# Fitting a minibinder to citrate lyase holo-[acyl-carrier protein] synthase

The surface this binder covers runs from the target's N-terminal helix, across strands and loops, to a helical patch near the C-terminus, mixing hydrophobic side chains with charges of both signs. The target is citrate lyase holo-[acyl-carrier protein] synthase from Eubacteriales, and the binder is a helical protein of 67 residues.

Target sequence: MMKDILQDREERYNTILNLINRYQLPVVCGKINYPGNHKNTVEALKAFEVLRKLLSFRYTEDSVFTEVLSGADGKSLLMVVQLTSLEAKKIAIDIESNHPLGRVFDIDVYKEDGTSIGRGEVGLESRRCFLCGEDARVCMRVKNHSLEEVLDGANRLIRKYCF

Starting binder: METLEEMIERIIKRHAGKIKNPEELFEKIKEKASKMGKKEREEFLLFVALLLGGDNPDDIAYVEEIV

Here is the predicted structure of the unmutated complex.
């Protein structure tokens, strides 16, 4: 359960490192920031398909490899891109900021050295809570929302858009 | 065999660009864990590894705040 998710995350990271070693290019990793331990709900999988198509479209001309991974941590899309890691991250942030489901997207960019790029490296502010709009760090610090509230909010957003 | 602390250190290095002070964060995690009994420490370290390893900056920021 929790250990299965952790193992899946580590296996995904090893796949990312292998891709970096093979291609010497950044890797984009797209997944759904889905609350709780059940990462393969109908809602999560539907949201992932939206994200997969969007990433495929936005990176089409720069992509040299794609793979969908499945596991206890849900589905993820890995893309090796002929962009600088900064260019790739700016596209990822644009998607997260402007798409109706962007608040449940989690699009990471891994640099050629195997480390991920943070939003601060591109000069952008912290993410906002998709329930109340407060700074996500503040919202989590005060435990402003229960897991049940966060899950219900995520599902309502996904269902409104995807169903 | 890799311990949870060793895994956490590796994960922190992986996400150093998302962490305000990676070395300080790791030291704070170790210090907090050192005050716990064996079972509580394992549960805490597993929780931290999951949050830091999820690639979600919100979860990373949460760990920074609670340690």
């Amino acid at each position: 359960m929790m250990k299965d998710i952790l193992q899946d995350r580590e296996e995904r990271y090893n796949t990312i490192l292998n891709l970096i070693n093979r291609y010497q290019l950044p890797v984009v990793c797209g997944k759904i920031n889905y609350p709780g331990n059940h990462k393969n709900t109908v809602e999560a999988l539907k949201a992932f398909e939206v994200l997969r198509k969007l990433l495929s479209f936005r990176y089409t001309e720069d992509s040299v490899f794609t793979e969908v991974l499945s596991g206890a941590d849900g589905k993820s899309l890995l893309m090796v891109v002929q962009l600088t890691s900064l260019e790739a991250k700016k596209i990822a942030i644009d998607i997260e900021s402007n798409h109706p489901l962007g608040r449940v997207f989690d699009i990471d960019v891994y640099k050629e050295d195997g480390t991920s790029i943070g939003r601060g490296e591109v000069g952008l502010e912290s993410r906002r809570c998709f329930l109340c709009g407060e700074d996500a760090r503040v919202c989590m610090r005060v435990k402003n929302h229960s897991l049940e509230e966060v899950l219900d909010g995520a599902n309502r957003l996904i269902r409104k858009y995807c169903f | 065999m890799e311990t949870l602390e060793e895994m956490i250190e590796r994960i922190i290095k992986r996400h150093a660009g998302k962490i305000k002070n990676p070395e300080e964060l790791f030291e704070k995690i170790k210090e907090k864990a050192s005050k716990m009994g064996k079972k509580e420490r394992e549960e805490f370290l597993l929780f931290v590894a999951l949050l830091l390893g999820g690639d979600n900056p919100d979860d990373i920021a949460y760990v920074e705040e609670i340690v």

Every structure here, like every gain, loss or lack of change, is computed rather than measured. Each variant is made from the working design, the best so far, and compared with it. Mutations are always in the binder.

## Variant 1: I11L and H15N

What happens when helix 1 takes leucine at position 11 and asparagine at 15?

Result: Predicted binding is about the same, and the working design stays. Leu11, like isoleucine, only grazes target Glu10. Asn15 keeps histidine's hydrogen bond to target Ser116 but loses its packing against Tyr110. New contacts elsewhere, including a hydrogen bond from binder Asn56 to target Asp106, may compensate.

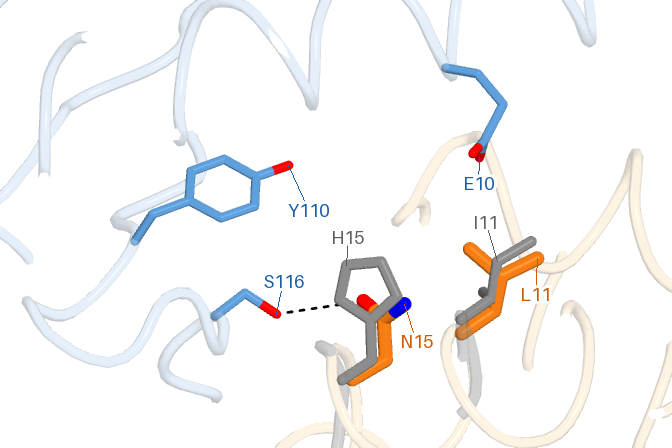
I11L and H15N near target Glu10, Tyr110 and Ser116, with old side chains gray, new ones orange and target residues blue. In every panel, a dashed line is a polar contact in that particular model; the text follows the consensus of the predictions, so the two can differ.

## Variant 2: R10Y

How does tyrosine compare with Arg10 in helix 1?

Result: It brings a large predicted loss and is dropped. Arg10 forms a salt bridge with target Glu10, which a neutral ring cannot reproduce. That is a plausible cause, although the variant cannot be placed reliably on the target.

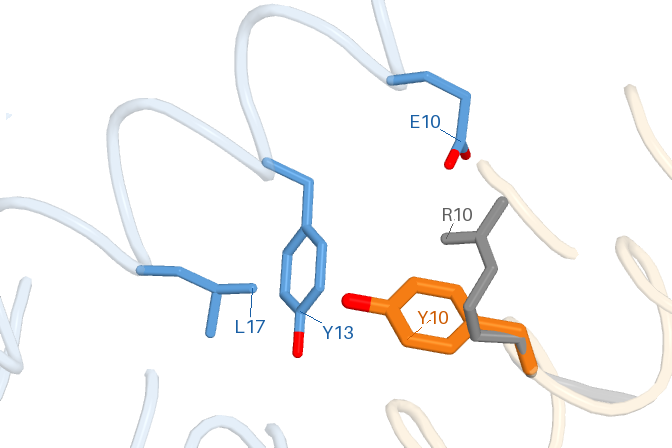
R10Y overlaid on the earlier design's pose, near target Glu10, Tyr13 and Leu17.

## Variant 3: L46D and D58S

What follows from aspartate at 46 in helix 3 and serine at 58 in helix 4?

Result: The pair underperforms in silico and is set aside. In the working design, Leu46 rests against target Lys3, and Asp58 against target Ala136. The variant's placement is uncertain, so its contacts cannot show which mutation is responsible.

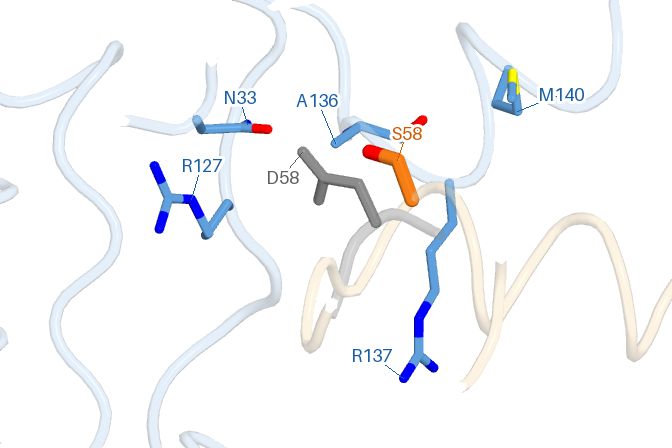
D58S with target Ala136, Arg137 and Met140.

## Variant 4: P57E

What does glutamate do in place of Pro57, at the start of helix 4?

Result: The predicted gain is large, and P57E enters the working design. Proline lies against target Arg127, whereas Glu57 settles against target Gly118 and Arg119 and hydrogen-bonds to the Arg119 backbone. Its flexible side chain offers an acceptor that proline lacks. The benefit may come from this contact, from removing proline's backbone constraint, or both.

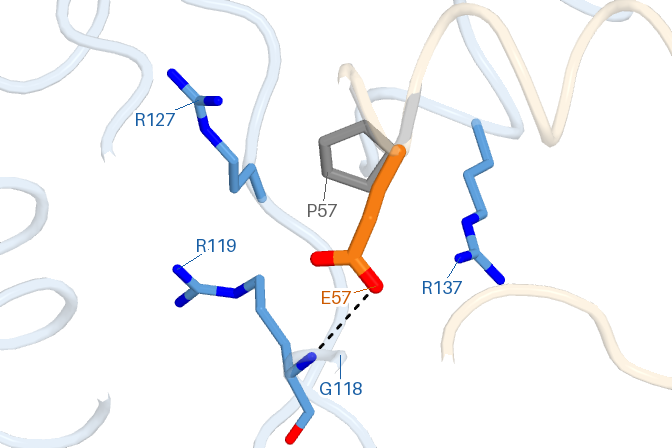
P57E among target Gly118, Arg119, Arg127 and Arg137.

## Variant 5: H15F and Y62F

How does the binder fare with phenylalanine at both 15 in helix 1 and 62 in helix 4?

Result: The pair is predicted to weaken binding greatly and is not kept. Phe15 still meets target Tyr110 but cannot hydrogen-bond to Ser116, while Phe62 retains tyrosine's contact with target Met140. Binder Met7, Arg14 and Leu46 also lose packing contacts. The missing hydrogen bond is a suspect, since the tolerated Asn15 preserves it, but neither mutation is tested alone.

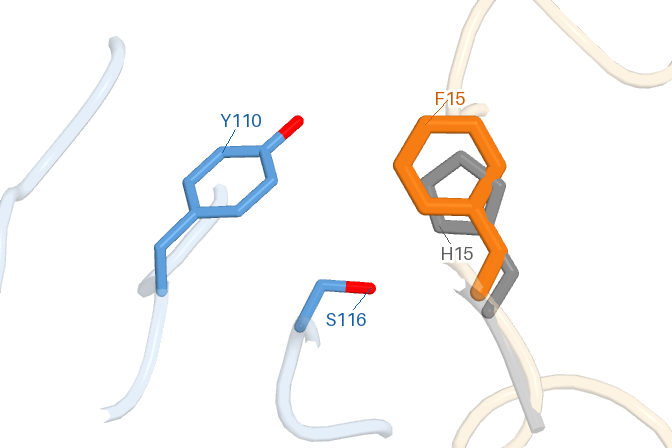
H15F beside target Tyr110 and Ser116.

## Variant 6: I11K and G53K

What is the effect of lysines at 11 in helix 1 and 53 in helix 3?

Result: A large predicted loss rules out the pair. Ile11 only brushes target Glu10, as Gly53 does target Arg9, and the variant has no dependable bound model. Lys11 might disturb the binder's own packing, or Lys53 might crowd and repel that arginine.

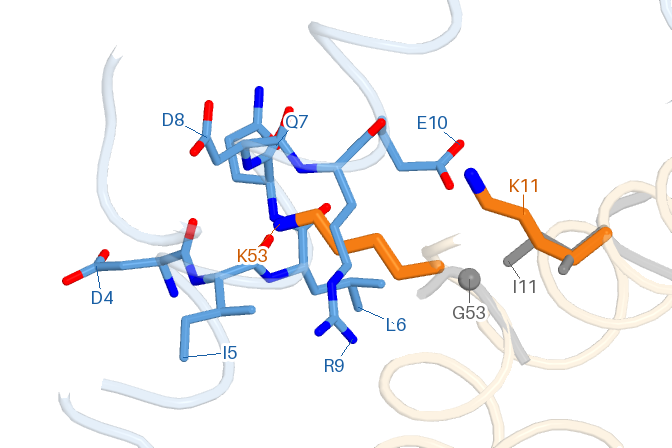
I11K and G53K superimposed on the earlier pose, near target Leu6, Arg9 and Glu10.

## Variant 7: R14K and L50P

What if Arg14 in helix 1 becomes lysine and Leu50 in helix 3 becomes proline?

Result: Binding is predicted to weaken, so the working design stands. Arg14 forms a salt bridge with target Glu10, lies against Tyr13 and Tyr110, and shares a backbone hydrogen bond with Ser116. Binder Leu50 nestles among target Met2, Ile5 and Leu6, its backbone bonding to Arg9.

The variant sits differently, with no lasting contact from Lys14 and with Pro50 just skimming target Lys143. Proline tends to disrupt helices, but either mutation could contribute.

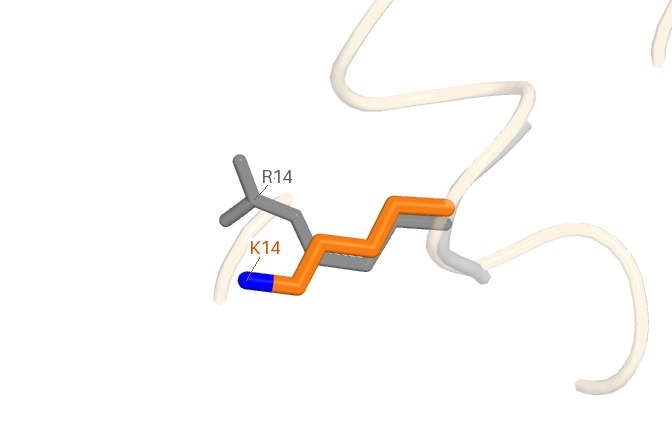
R14K with the old binder laid onto the new pose, where no target residue is close enough to draw.

## Variant 8: R14Q

How does glutamine alone behave at position 14?

Result: It underperforms by a wide margin in silico and is discarded. No trustworthy pose emerges. Glutamine is shorter and uncharged, so it probably cannot match arginine's pairing with target Glu10 while also reaching Tyr13 and Tyr110.

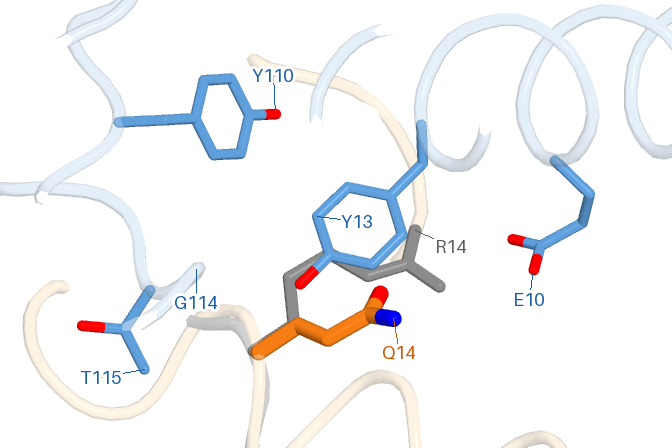
R14Q overlaid on the earlier pose, with target Glu10, Tyr13 and Tyr110.

## Variant 9: D55G

What comes of removing the Asp55 side chain, in the loop between helices 3 and 4?

Result: This variant outperforms the working design in silico and replaces it. Asp55 has a salt bridge to target Arg12 and a hydrogen bond to Tyr110, but also sits near the negative Asp108. Gly55 makes only glancing contact with that target aspartate. Relief of repulsion, perhaps with added loop freedom, appears to outweigh the lost bonds.

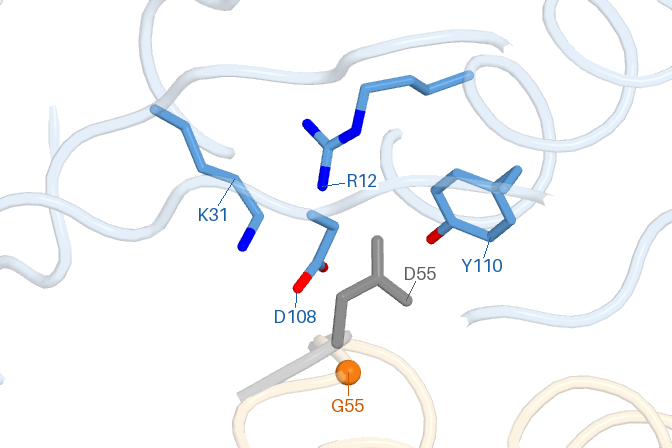
D55G near target Arg12, Lys31, Asp108 and Tyr110.

## Variant 10: G55R

What does a positive charge do at the same loop position?

Result: Arginine gives a large predicted loss, and Gly55 stays. Arg55 skims target Lys31, Asp106 and Asp108 without forming a salt bridge. Meanwhile, binder Asn56 loses its hydrogen bond to target Asp106, and binder Leu46 its packing against target Lys3. Glycine ranks above both charges, suggesting that small size or flexibility suits this spot.

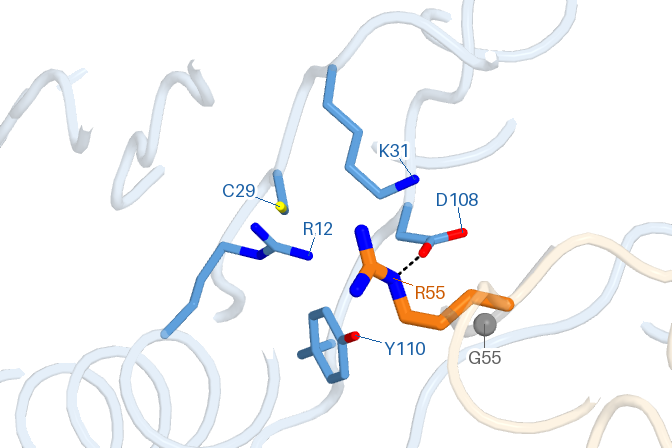
G55R with target Arg12, Lys31 and Asp108.

## Variant 11: L46D

How does Asp46 in helix 3 perform without D58S?

Result: The computed effect is neutral, and Leu46 is retained. Leucine's packing against target Lys3 dwindles to a light touch with aspartate, so it seems dispensable. This casts suspicion on D58S, or the combination, in variant 3, though the working design has changed since then.

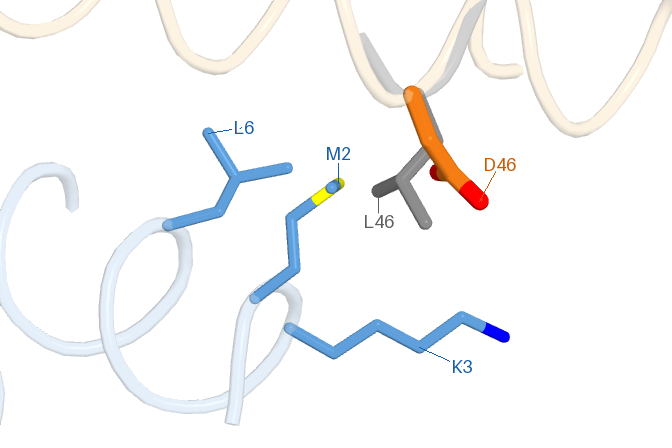
L46D beside target Met2, Lys3 and Leu6.

## Variant 12: G17Q and N56W

What happens with glutamine at 17 in helix 1 and tryptophan at loop position 56?

Result: Together they are predicted to weaken binding sharply, and neither is kept. Where Gly17 only grazes the target, Gln17 hydrogen-bonds to its Lys111 and Glu121. Trp56 presses against target Asn33, Asp106 and Arg127 but lacks asparagine's hydrogen bond to Asp106. Covering those polar groups with a bulky ring may be costly, although Gln17 could share the blame.

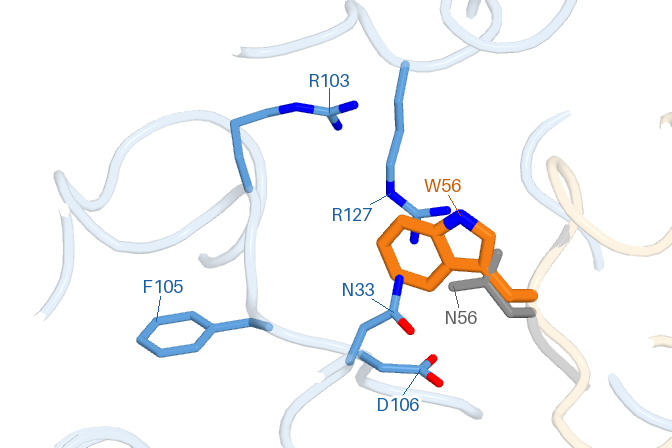
N56W among target Asn33, Asp106 and Arg127.

## Variant 13: E57T

How does threonine compare with Glu57 in helix 4?

Result: There is no clear predicted change, so Glu57 remains. Thr57 gives up the contacts with target Gly118 and Arg119 and scarcely reaches Arg127. Binder Asn56 gains a hydrogen bond to target Asn33, which may compensate. The tie also hints that part of the P57E benefit comes from removing proline.

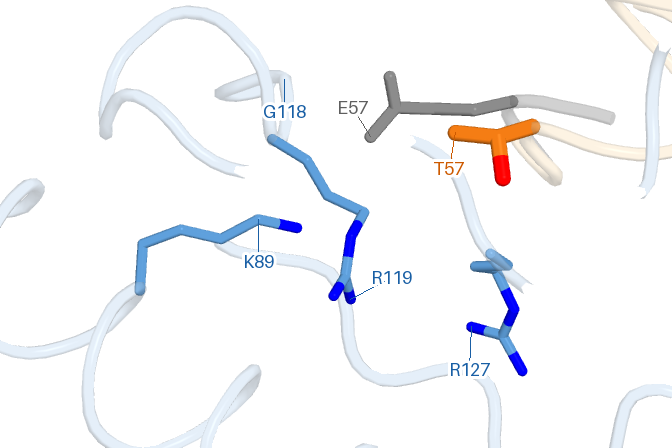
E57T near target Gly118, Arg119 and Arg127.

## Variant 14: F47Y and G54S

What do tyrosine at 47 and serine at 54, both in helix 3, change?

Result: The pair is predicted to strengthen binding, and both join the working design. Position 47 has no persistent target contact with either ring, and Ser54 keeps glycine's backbone hydrogen bond to target Lys31. Binder Leu46 gains packing against target Met2. A subtle adjustment of the helix is possible, but the mutated residues' own contacts do not explain the gain, and neither can be credited alone.

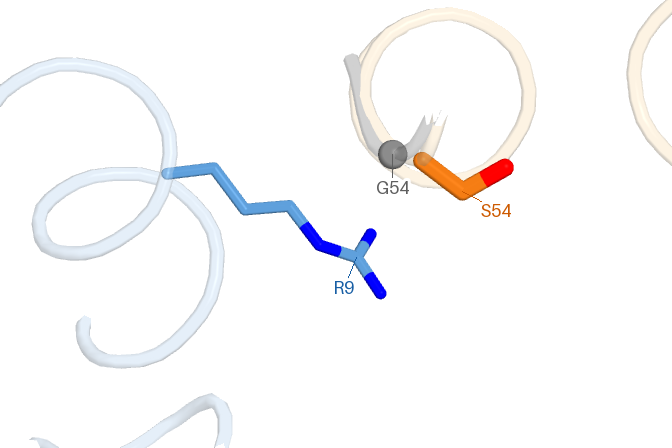
G54S beside target Arg9.

## Variant 15: E57T

How does Thr57 fare with Tyr47 and Ser54 in place?

Result: This time it underperforms in silico, and Glu57 is kept. Threonine again trades the contacts with target Gly118 and Arg119 for a faint one with Arg127. Now binder Asn56 gains no bond, and Leu46 loses its packing against target Met2. A new salt bridge from binder Glu64 to target Arg137 apparently cannot compensate, suggesting that this mutation's cost depends on its background.

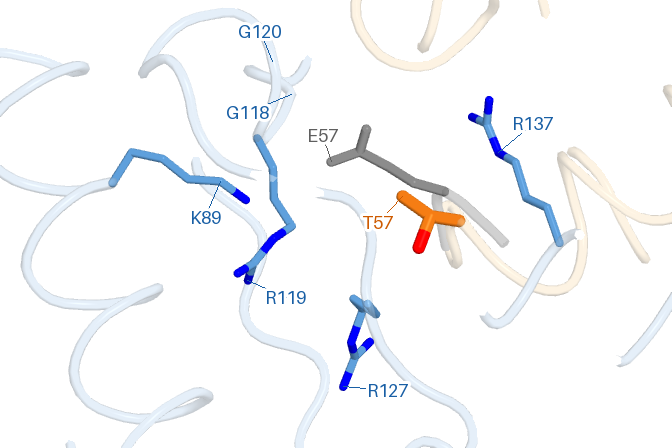
E57T with target Gly118, Arg119, Arg127 and Arg137.

## Variant 16: E57R

What does reversing the charge at position 57 do?

Result: The reversal produces a predicted loss and is not adopted. Arg57 only brushes target Arg119, Ser126, Arg127 and Arg137. Its side chain cannot accept the backbone hydrogen bond that glutamate does, and the surrounding arginines probably repel it.

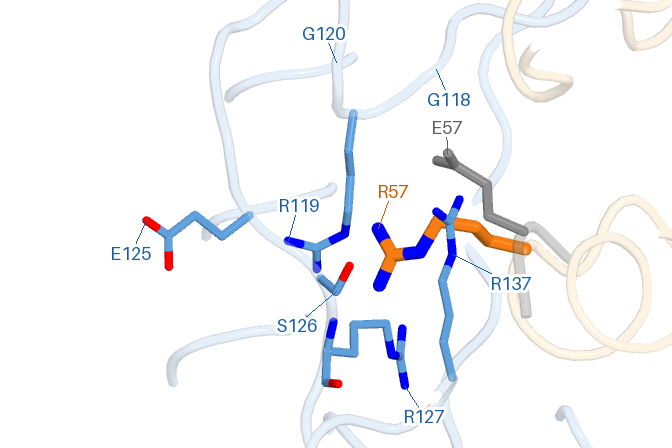
E57R among target Arg119, Ser126, Arg127 and Arg137.

## Variant 17: R14F and K18L

What if hydrophobic residues replace Arg14 and Lys18 in helix 1?

Result: The variant falls far behind in silico and is dropped. Phe14 lies against target Tyr13 and Leu17, and Leu18 against target Ser116 and Gly118. The respective salt bridges to target Glu10 and Asp108 disappear. Packing seems a poor substitute for charge pairing here, though the individual effects are not separated.

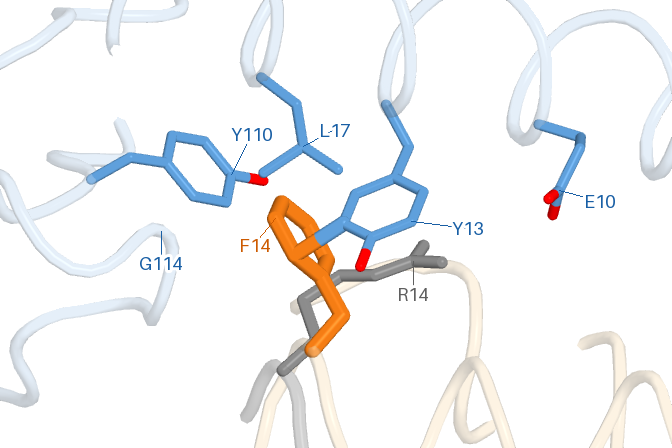
R14F near target Glu10, Tyr13, Leu17 and Tyr110.

## Variant 18: K18R

Does it matter which positive residue occupies position 18?

Result: Arginine is predicted to weaken binding, so Lys18 stays. Arg18 keeps the salt bridge to target Asp108 and adds hydrogen bonds to Ser116 and the Ile117 backbone. It also approaches target Lys89, where repulsion may outweigh those additions.

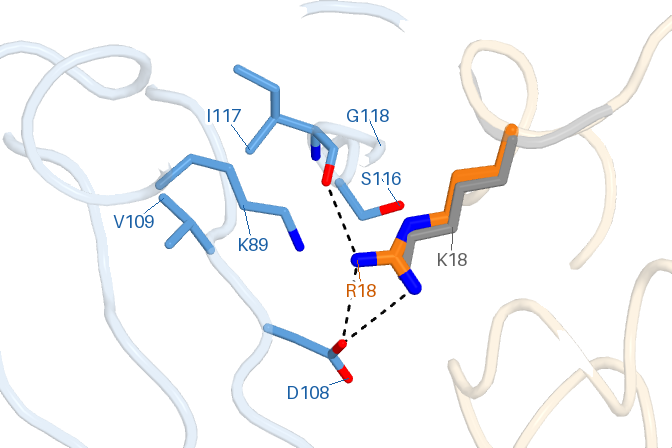
K18R with target Lys89, Asp108, Ser116 and Ile117.

## The design with F47Y, G54S, D55G and P57E

Variant 14 is the best overall and far outperforms the starting binder in silico, with a confidently modelled interface.

Final sequence: METLEEMIERIIKRHAGKIKNPEELFEKIKEKASKMGKKEREEFLLYVALLLGSGNEDDIAYVEEIV

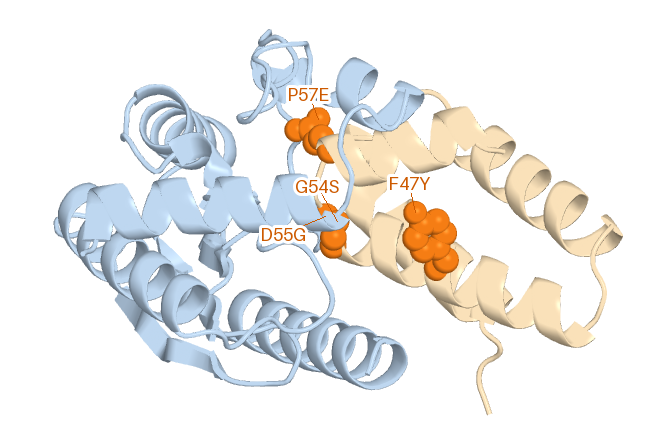
The whole final complex, with the target pale blue, the binder pale orange and the side chains changed by F47Y, G54S, D55G and P57E as orange spheres.

## What this target wants from a binder

On helix 1, the predictions favor Arg10 and Arg14 facing target Glu10, with Arg14 also lying against the target's tyrosines. They prefer lysine to arginine at 18, opposite target Asp108, and probably a hydrogen-bonding residue at 15 for target Ser116.

On helix 3, hydrophobic Ala49 and Leu50 cover the target's N-terminal helix, position 46 can tolerate aspartate, and Tyr47 and Ser54 are favored as a pair. The loop does best with glycine at 55, beside an Asn56 that bonds to target Asp106. On helix 4, Glu57 reaches the target's Arg119 backbone, while Ala61, Tyr62 and Glu65 meet target Arg137, Met140 and Arg141, respectively.

The predictions argue against neutralizing positions 10 or 14, placing aspartate or arginine at 55, or using proline or arginine at 57. Phe15, Pro50, Lys53 and Trp56 also call for caution, though each appears only in a paired mutation. Across this charged surface, the models seem to reward well-matched charges more than extra contacts.